Engineer: The target is molybdopterin synthase sulfur carrier subunit: MVTIRYFGPFRDLTKTTEEEVPGGQTVRDLLGLLEERHGEIFSPSEQPVPVAGRLILLVNGRHVQHLDGLDTYLSDQDVLSVFPLLGGG

The starting minibinder is: HLSPAESQRDQSKNAMEPIQELYDIVKEGSENGGFSKKLEKKFKKAYKKYKRKTKKLKALIADDPALLDTLSMLQKYAKALVRQYIRILKNQ

Analyst: Every structure and binding outcome here is predicted, with no measurement behind it.

Engineer: Would R9Q+A66T+L67E+L81W disrupt binding to the target?

Analyst: Yes, predicted binding weakens. Binder position 9 trades the target's Val79 for a hydrogen bond to Asn60. Thr66 and Glu67 add a hydrogen bond and a salt bridge to target Arg62, and Trp81 reaches target Leu86. Binder Met16 loses target Ser81, but the contacts are mostly gains and don't explain the decline.

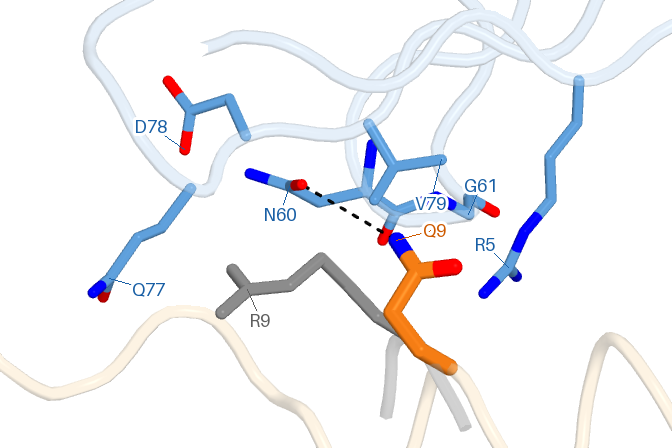
R9Q near target Asn60 and Val79, with the old side chain gray, the new one orange and target residues blue. Here and below, any dashes link polar atoms that lie close in one sampled model; only those that persist from model to model count as bonds in the text.

Engineer: Would the K27Y variant be a stronger or a weaker candidate?

Analyst: Weaker, the prediction suggests. Lys27, on the binder's first helix, forms a salt bridge with the target's Asp12. Tyrosine is uncharged and only grazes that residue, which probably accounts for the loss.

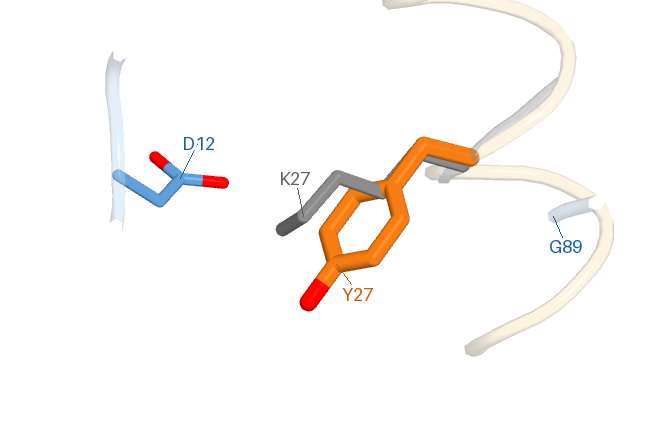
K27Y beside the target's Asp12.

Engineer: Characterise the effect of M16G on binding.

Analyst: Favourable: predicted binding improves, and this becomes the baseline. Met16, in helix 1, lies against the target's Phe7, Leu58, Ser81 and Phe83, whereas glycine just brushes the two rings. Binder Gln11 now meets target Gly61, and binder Ser12 and Tyr23 hydrogen-bond to target Ser81 and Asp12, though Lys27 loses its salt bridge. Removing bulk may let the helix settle more snugly.

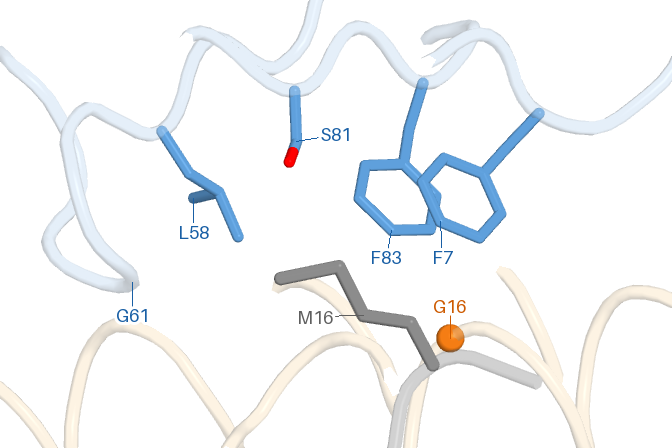
M16G with target Phe7, Leu58, Ser81 and Phe83.

Engineer: Does T70Q make this a better or a worse binder?

Analyst: A far worse binder, as modelled. Thr70, in helix 3, nestles among the target's Leu58, Arg62 and His63 and hydrogen-bonds to the His63 backbone. Glutamine keeps all that and adds a bond to the target's Gly61 backbone, but binder Asp69 loses target His66 and binder Gln11 loses Gly61. The longer side chain probably displaces its neighbours.

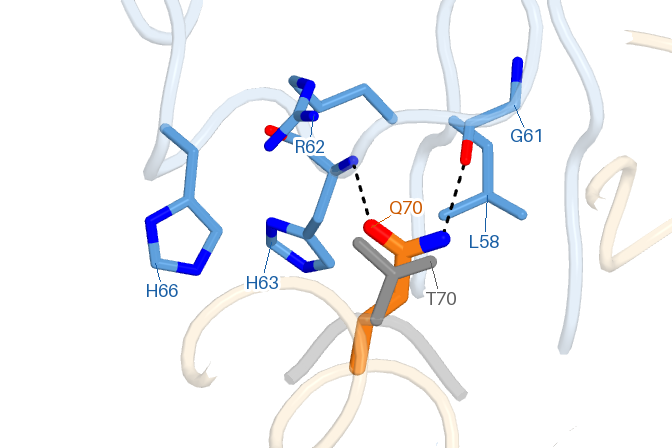
T70Q among target Leu58, Gly61, Arg62 and His63.

Engineer: Would T70V disrupt binding?

Analyst: Yes, binding is expected to weaken. Valine has threonine's shape and keeps its packing, but has no hydroxyl for the backbone of target His63. The binder's Gln11, Asp69 and Met73 also shed contacts. Both size and the hydroxyl seem to matter here.

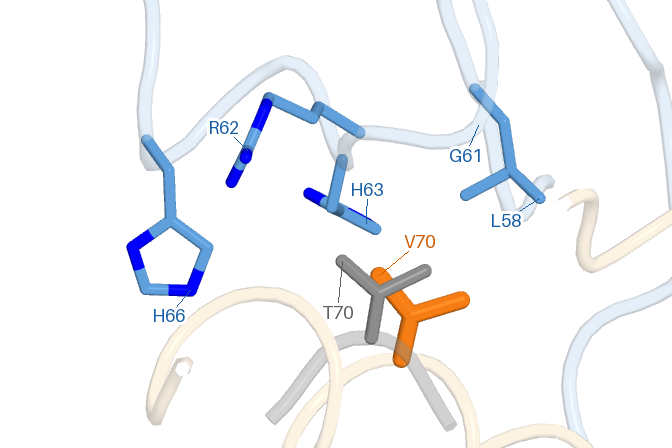
T70V among target Leu58, Arg62 and His63.

Engineer: Would D69E be a stronger or a weaker candidate?

Analyst: Weaker, by prediction. Either acid at this helix 3 position hydrogen-bonds to the target's Gln65 and His66, but with glutamate the binder's Met73 parts from Gln65. Making the same bonds with a longer side chain may shift the local fit.

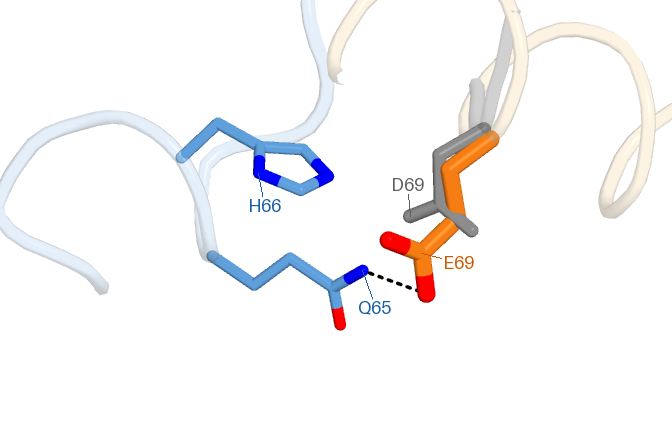
D69E beside target Gln65 and His66.

Engineer: Characterise the effect of Q11H+G16L+E17Q+T70W.

Analyst: Very unfavourable: predicted binding suffers greatly, and no reliable bound arrangement emerges. The swaps alter the binder's contact with target Gly61, restore bulk at 16, remove the charge that pairs with target Arg11 and put a large ring at 70. Crowding is plausible, but no single swap can be blamed.

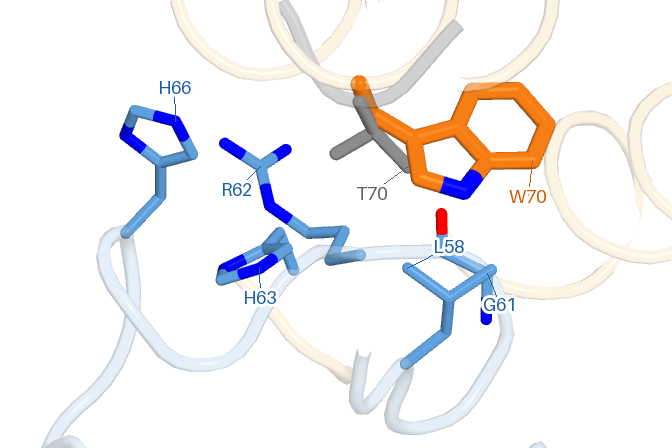
T70W with target Leu58, Arg62 and His63.

Engineer: Does A80D give a better or a worse binder?

Analyst: Neither; it stays comparable in the prediction, so the baseline keeps alanine. Both side chains rest against the target's Leu86 from helix 3. The position may be exposed enough for a charge to stay hydrated.

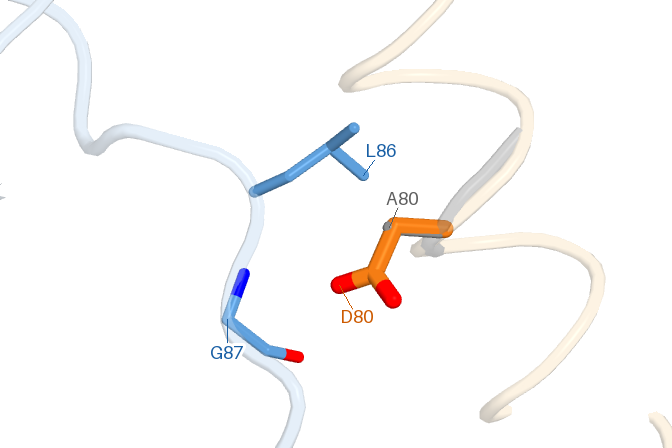
A80D next to target Leu86 and Gly87.

Engineer: Would Q8S+R9Q+A66D+K79D disrupt binding?

Analyst: No, it enhances predicted binding and becomes the baseline. In helix 1, two previously unengaged positions approach the target: Ser8 skims its Asn60 and Gly61, and Gln9 leans on Asn60. In helix 3, Asp66 keeps alanine's contact with target His66 and adds a hydrogen bond, while Asp79, like the lysine before it, makes no lasting contact. An acid suits a histidine partner, though the credit belongs to the whole set.

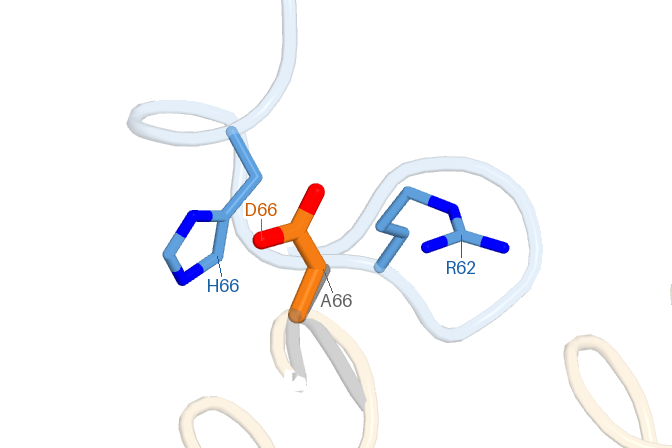
A66D near target Arg62 and His66.

Engineer: Would G16S be a stronger or a weaker candidate?

Analyst: Weaker, as computed. Serine presses on the target's Phe7 and Phe83, which glycine hardly reaches. Binder Gln9 gains target Val79 and binder Lys27 regains its salt bridge, without making up the difference. Even a small side chain may crowd those rings, and they offer a hydroxyl no good partner.

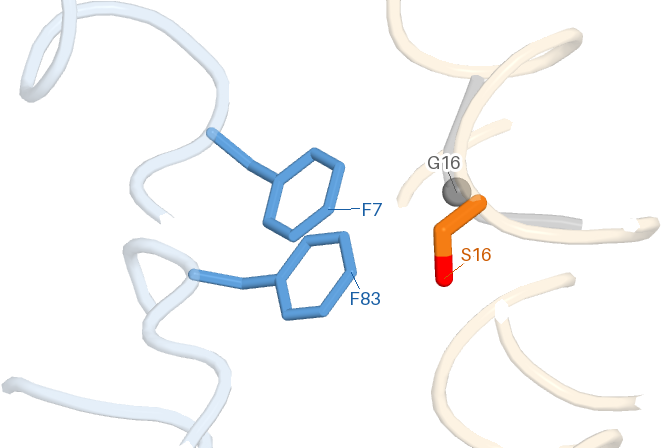
G16S facing target Phe7 and Phe83.

Engineer: Characterise the effect of Q20N.

Analyst: Neutral: predicted binding is essentially unaltered, and Gln20 stays in helix 1. The shorter amide keeps the hydrogen bond to the target's Gly8 backbone, loses Phe7 and gains a bond to Arg11. That arginine also switches its salt bridge from binder Glu17 to Asp24, so the changes may balance.

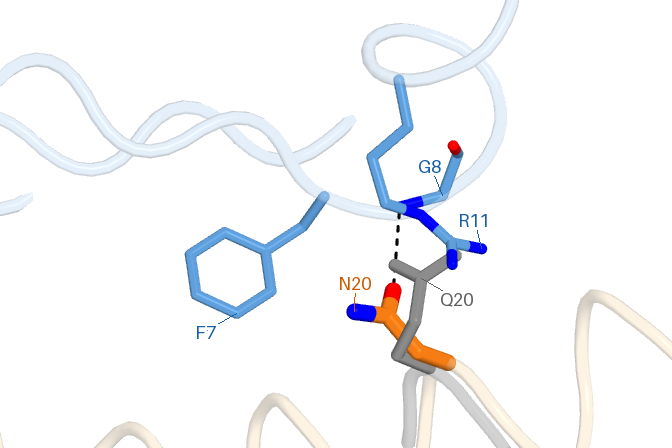
Q20N with target Phe7, Gly8 and Arg11.

Engineer: Does S12Q+D66L+D69H+L74W make a better or a worse binder?

Analyst: A much worse one, by prediction, with no dependable placement on the target. In the baseline, binder Ser12 hydrogen-bonds to target Ser81, both aspartates bond to target His66, and Leu74 sits against target Leu58 and Phe83. Lost polar pairings and added bulk could each contribute.

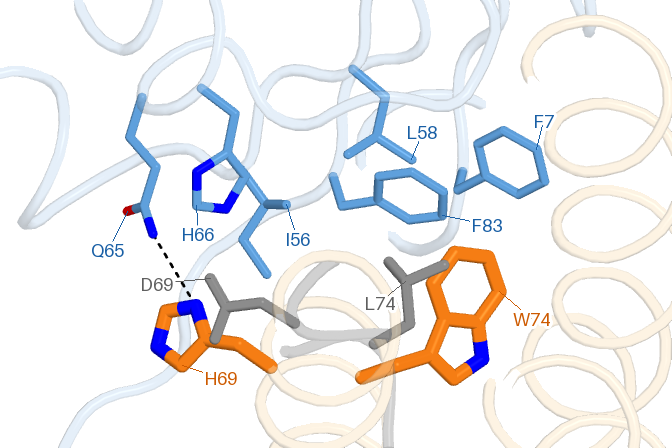
L74W and D69H with target Leu58, Gln65, His66 and Phe83.

Engineer: Would S8A disrupt binding?

Analyst: No, modelled binding looks undisturbed. Where serine makes only light contact, alanine lies against the target's Asn60 and Val79, and its backbone bonds to Arg5. Binder Asp66 gains a salt bridge to target Arg62, while binder Tyr77 loses target Leu86. With no net benefit, the baseline keeps serine.

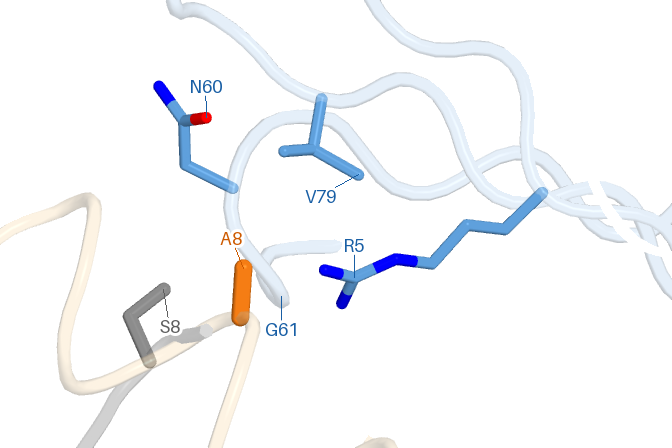
S8A near target Arg5, Asn60 and Val79, with the old binder laid onto the new pose.

Engineer: Would Q11H+S12L+T70H+L74F be a stronger or a weaker candidate?

Analyst: Far weaker in the prediction, and the complex is too uncertain to read new contacts from. The binder gives up Ser12 and Thr70, which hydrogen-bond to the target's Ser81 and His63, and takes on two rings at positions facing target Leu58. The interface may be overfilled, though these swaps can't be separated here.

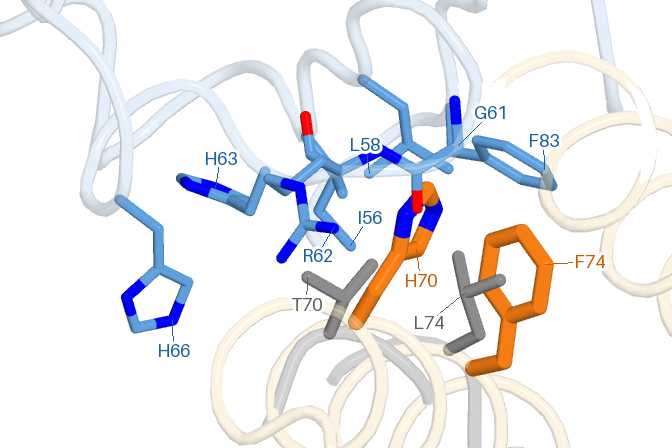
T70H and L74F near target Leu58, His63 and Phe83, with the variant laid onto the earlier design's pose.

Engineer: Characterise the effect of L74F alone.

Analyst: Very unfavourable: computed binding suffers badly. Phenylalanine meets the target's Leu58 and Phe83 just as leucine does, but its helix 3 neighbours lose out: Thr70 leaves target Arg62, and Tyr77 leaves target Phe83. The rigid ring probably props the helix away from the surface, so being hydrophobic isn't enough.

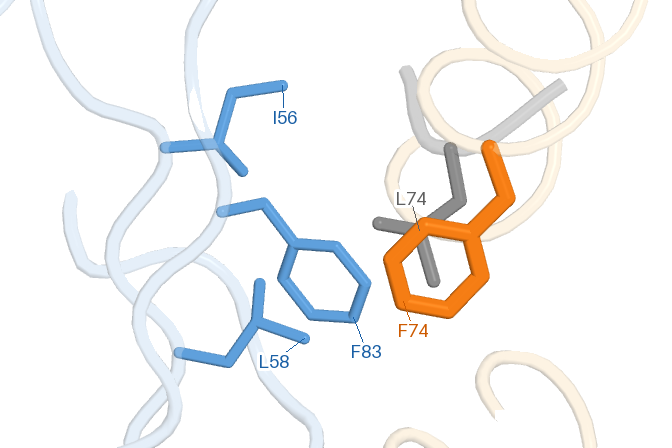
L74F against target Ile56, Leu58 and Phe83.

Engineer: Does Q11M+Y23F+K27Y+L67I give a better or a worse binder?

Analyst: Neither; it is predicted to stay comparable, and the baseline stands. Binder Met11 touches target Gly61 more fully, and Ile67 retains target Arg62. Phe23 still covers the target's Gly8 and Pro9 but cannot hydrogen-bond to Asp12, which Tyr27 scarcely reaches. K27Y may cost less now that the baseline lacks its salt bridge, or the other swaps may compensate.

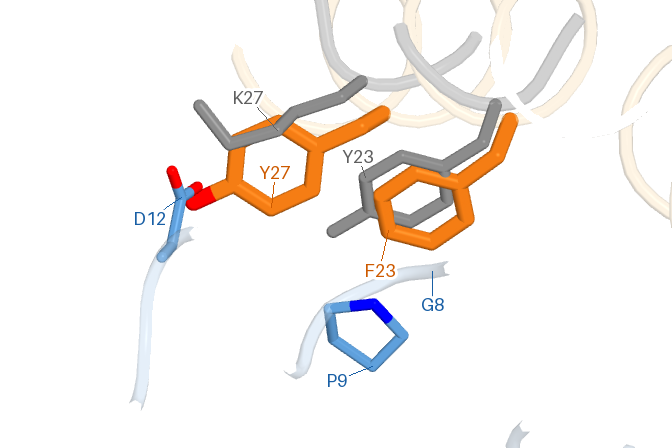
Y23F and K27Y beside target Gly8, Pro9 and Asp12.

Engineer: Would E17R+D69L+Y77I+L81R disrupt binding?

Analyst: Yes, predicted binding is severely disrupted, leaving no trustworthy complex. Arginine at 17 replaces the acid paired with target Arg11, and leucine at 69 cannot hydrogen-bond to target Gln65 or His66. The binder also loses the Tyr77 ring that spans target Phe83, Pro84 and Leu86, and gains a charge at 81 near that leucine. Any of these could matter.

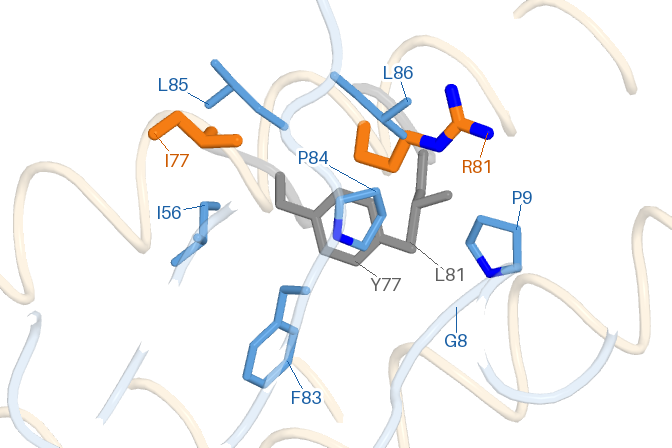
Y77I and L81R near target Phe83, Pro84 and Leu86, with the variant laid onto the earlier design's pose.

Engineer: Would S8K+Y23E+L67R+L81Q be a stronger or a weaker candidate?

Analyst: Much weaker, the prediction indicates. Binder Glu23 keeps the target's Gly8 but loses Pro9 and the bond to Asp12. Binder Arg67 bonds to the backbone of target Asn60, yet puts a positive charge beside target Arg62. Lys8 and Gln81 lose their predecessors' faint contacts. Repulsion and the missing ring may outweigh new bonds from the binder's Lys13 and Lys27.

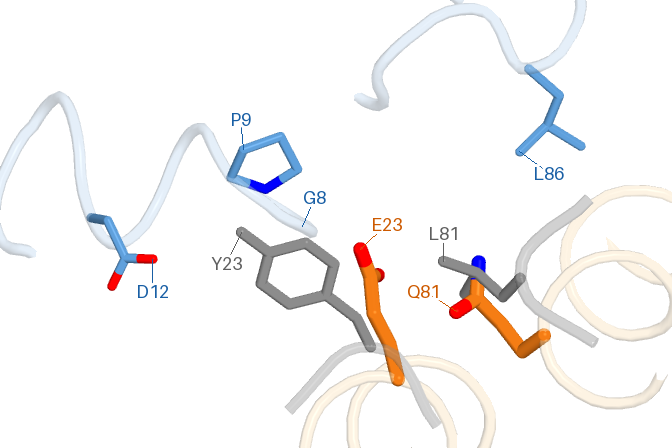
Y23E and L81Q with target Gly8, Pro9, Asp12 and Leu86.

Engineer: Which design is best overall?

Analyst: The one carrying M16G and Q8S+R9Q+A66D+K79D, which has a confidently modelled interface and is predicted to bind far better than the start: HLSPAESSQDQSKNAGEPIQELYDIVKEGSENGGFSKKLEKKFKKAYKKYKRKTKKLKALIADDPDLLDTLSMLQKYADALVRQYIRILKNQ

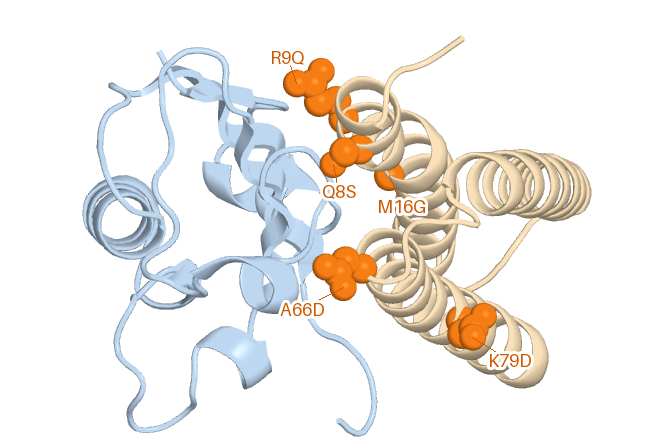
The final complex, with the target pale blue, the binder pale orange and side chains that differ from the start as orange spheres.

Engineer: What does this target want from a binder?

Analyst: The predictions favour two helices fitting closely over the target's Phe7, Leu58 and Phe83. Single swaps give the clearest preferences in the binder: glycine at 16, the shorter acid at 69, a compact hydroxyl-bearing threonine at 70, and leucine over phenylalanine at 74.

Around that centre, the favoured design lays the rings of Tyr23 and Tyr77 on target Pro9 and Pro84. Its Gln9, Ser12, Glu17 and Asp66 give polar partners to the target's Asn60, Ser81, Arg11 and His66 respectively, though all these were changed only in groups. Lysine at 27 looks the safer choice beside target Asp12, while the binder tolerates alanine at 8, asparagine at 20 and aspartate at 80.

The predictions argue against added bulk at binder positions 16, 70 and 74 and, less certainly, against positive charges facing target Arg11 or Arg62. Extra contacts alone are a poor guide, since a side chain can gain a bond while its neighbours lose theirs.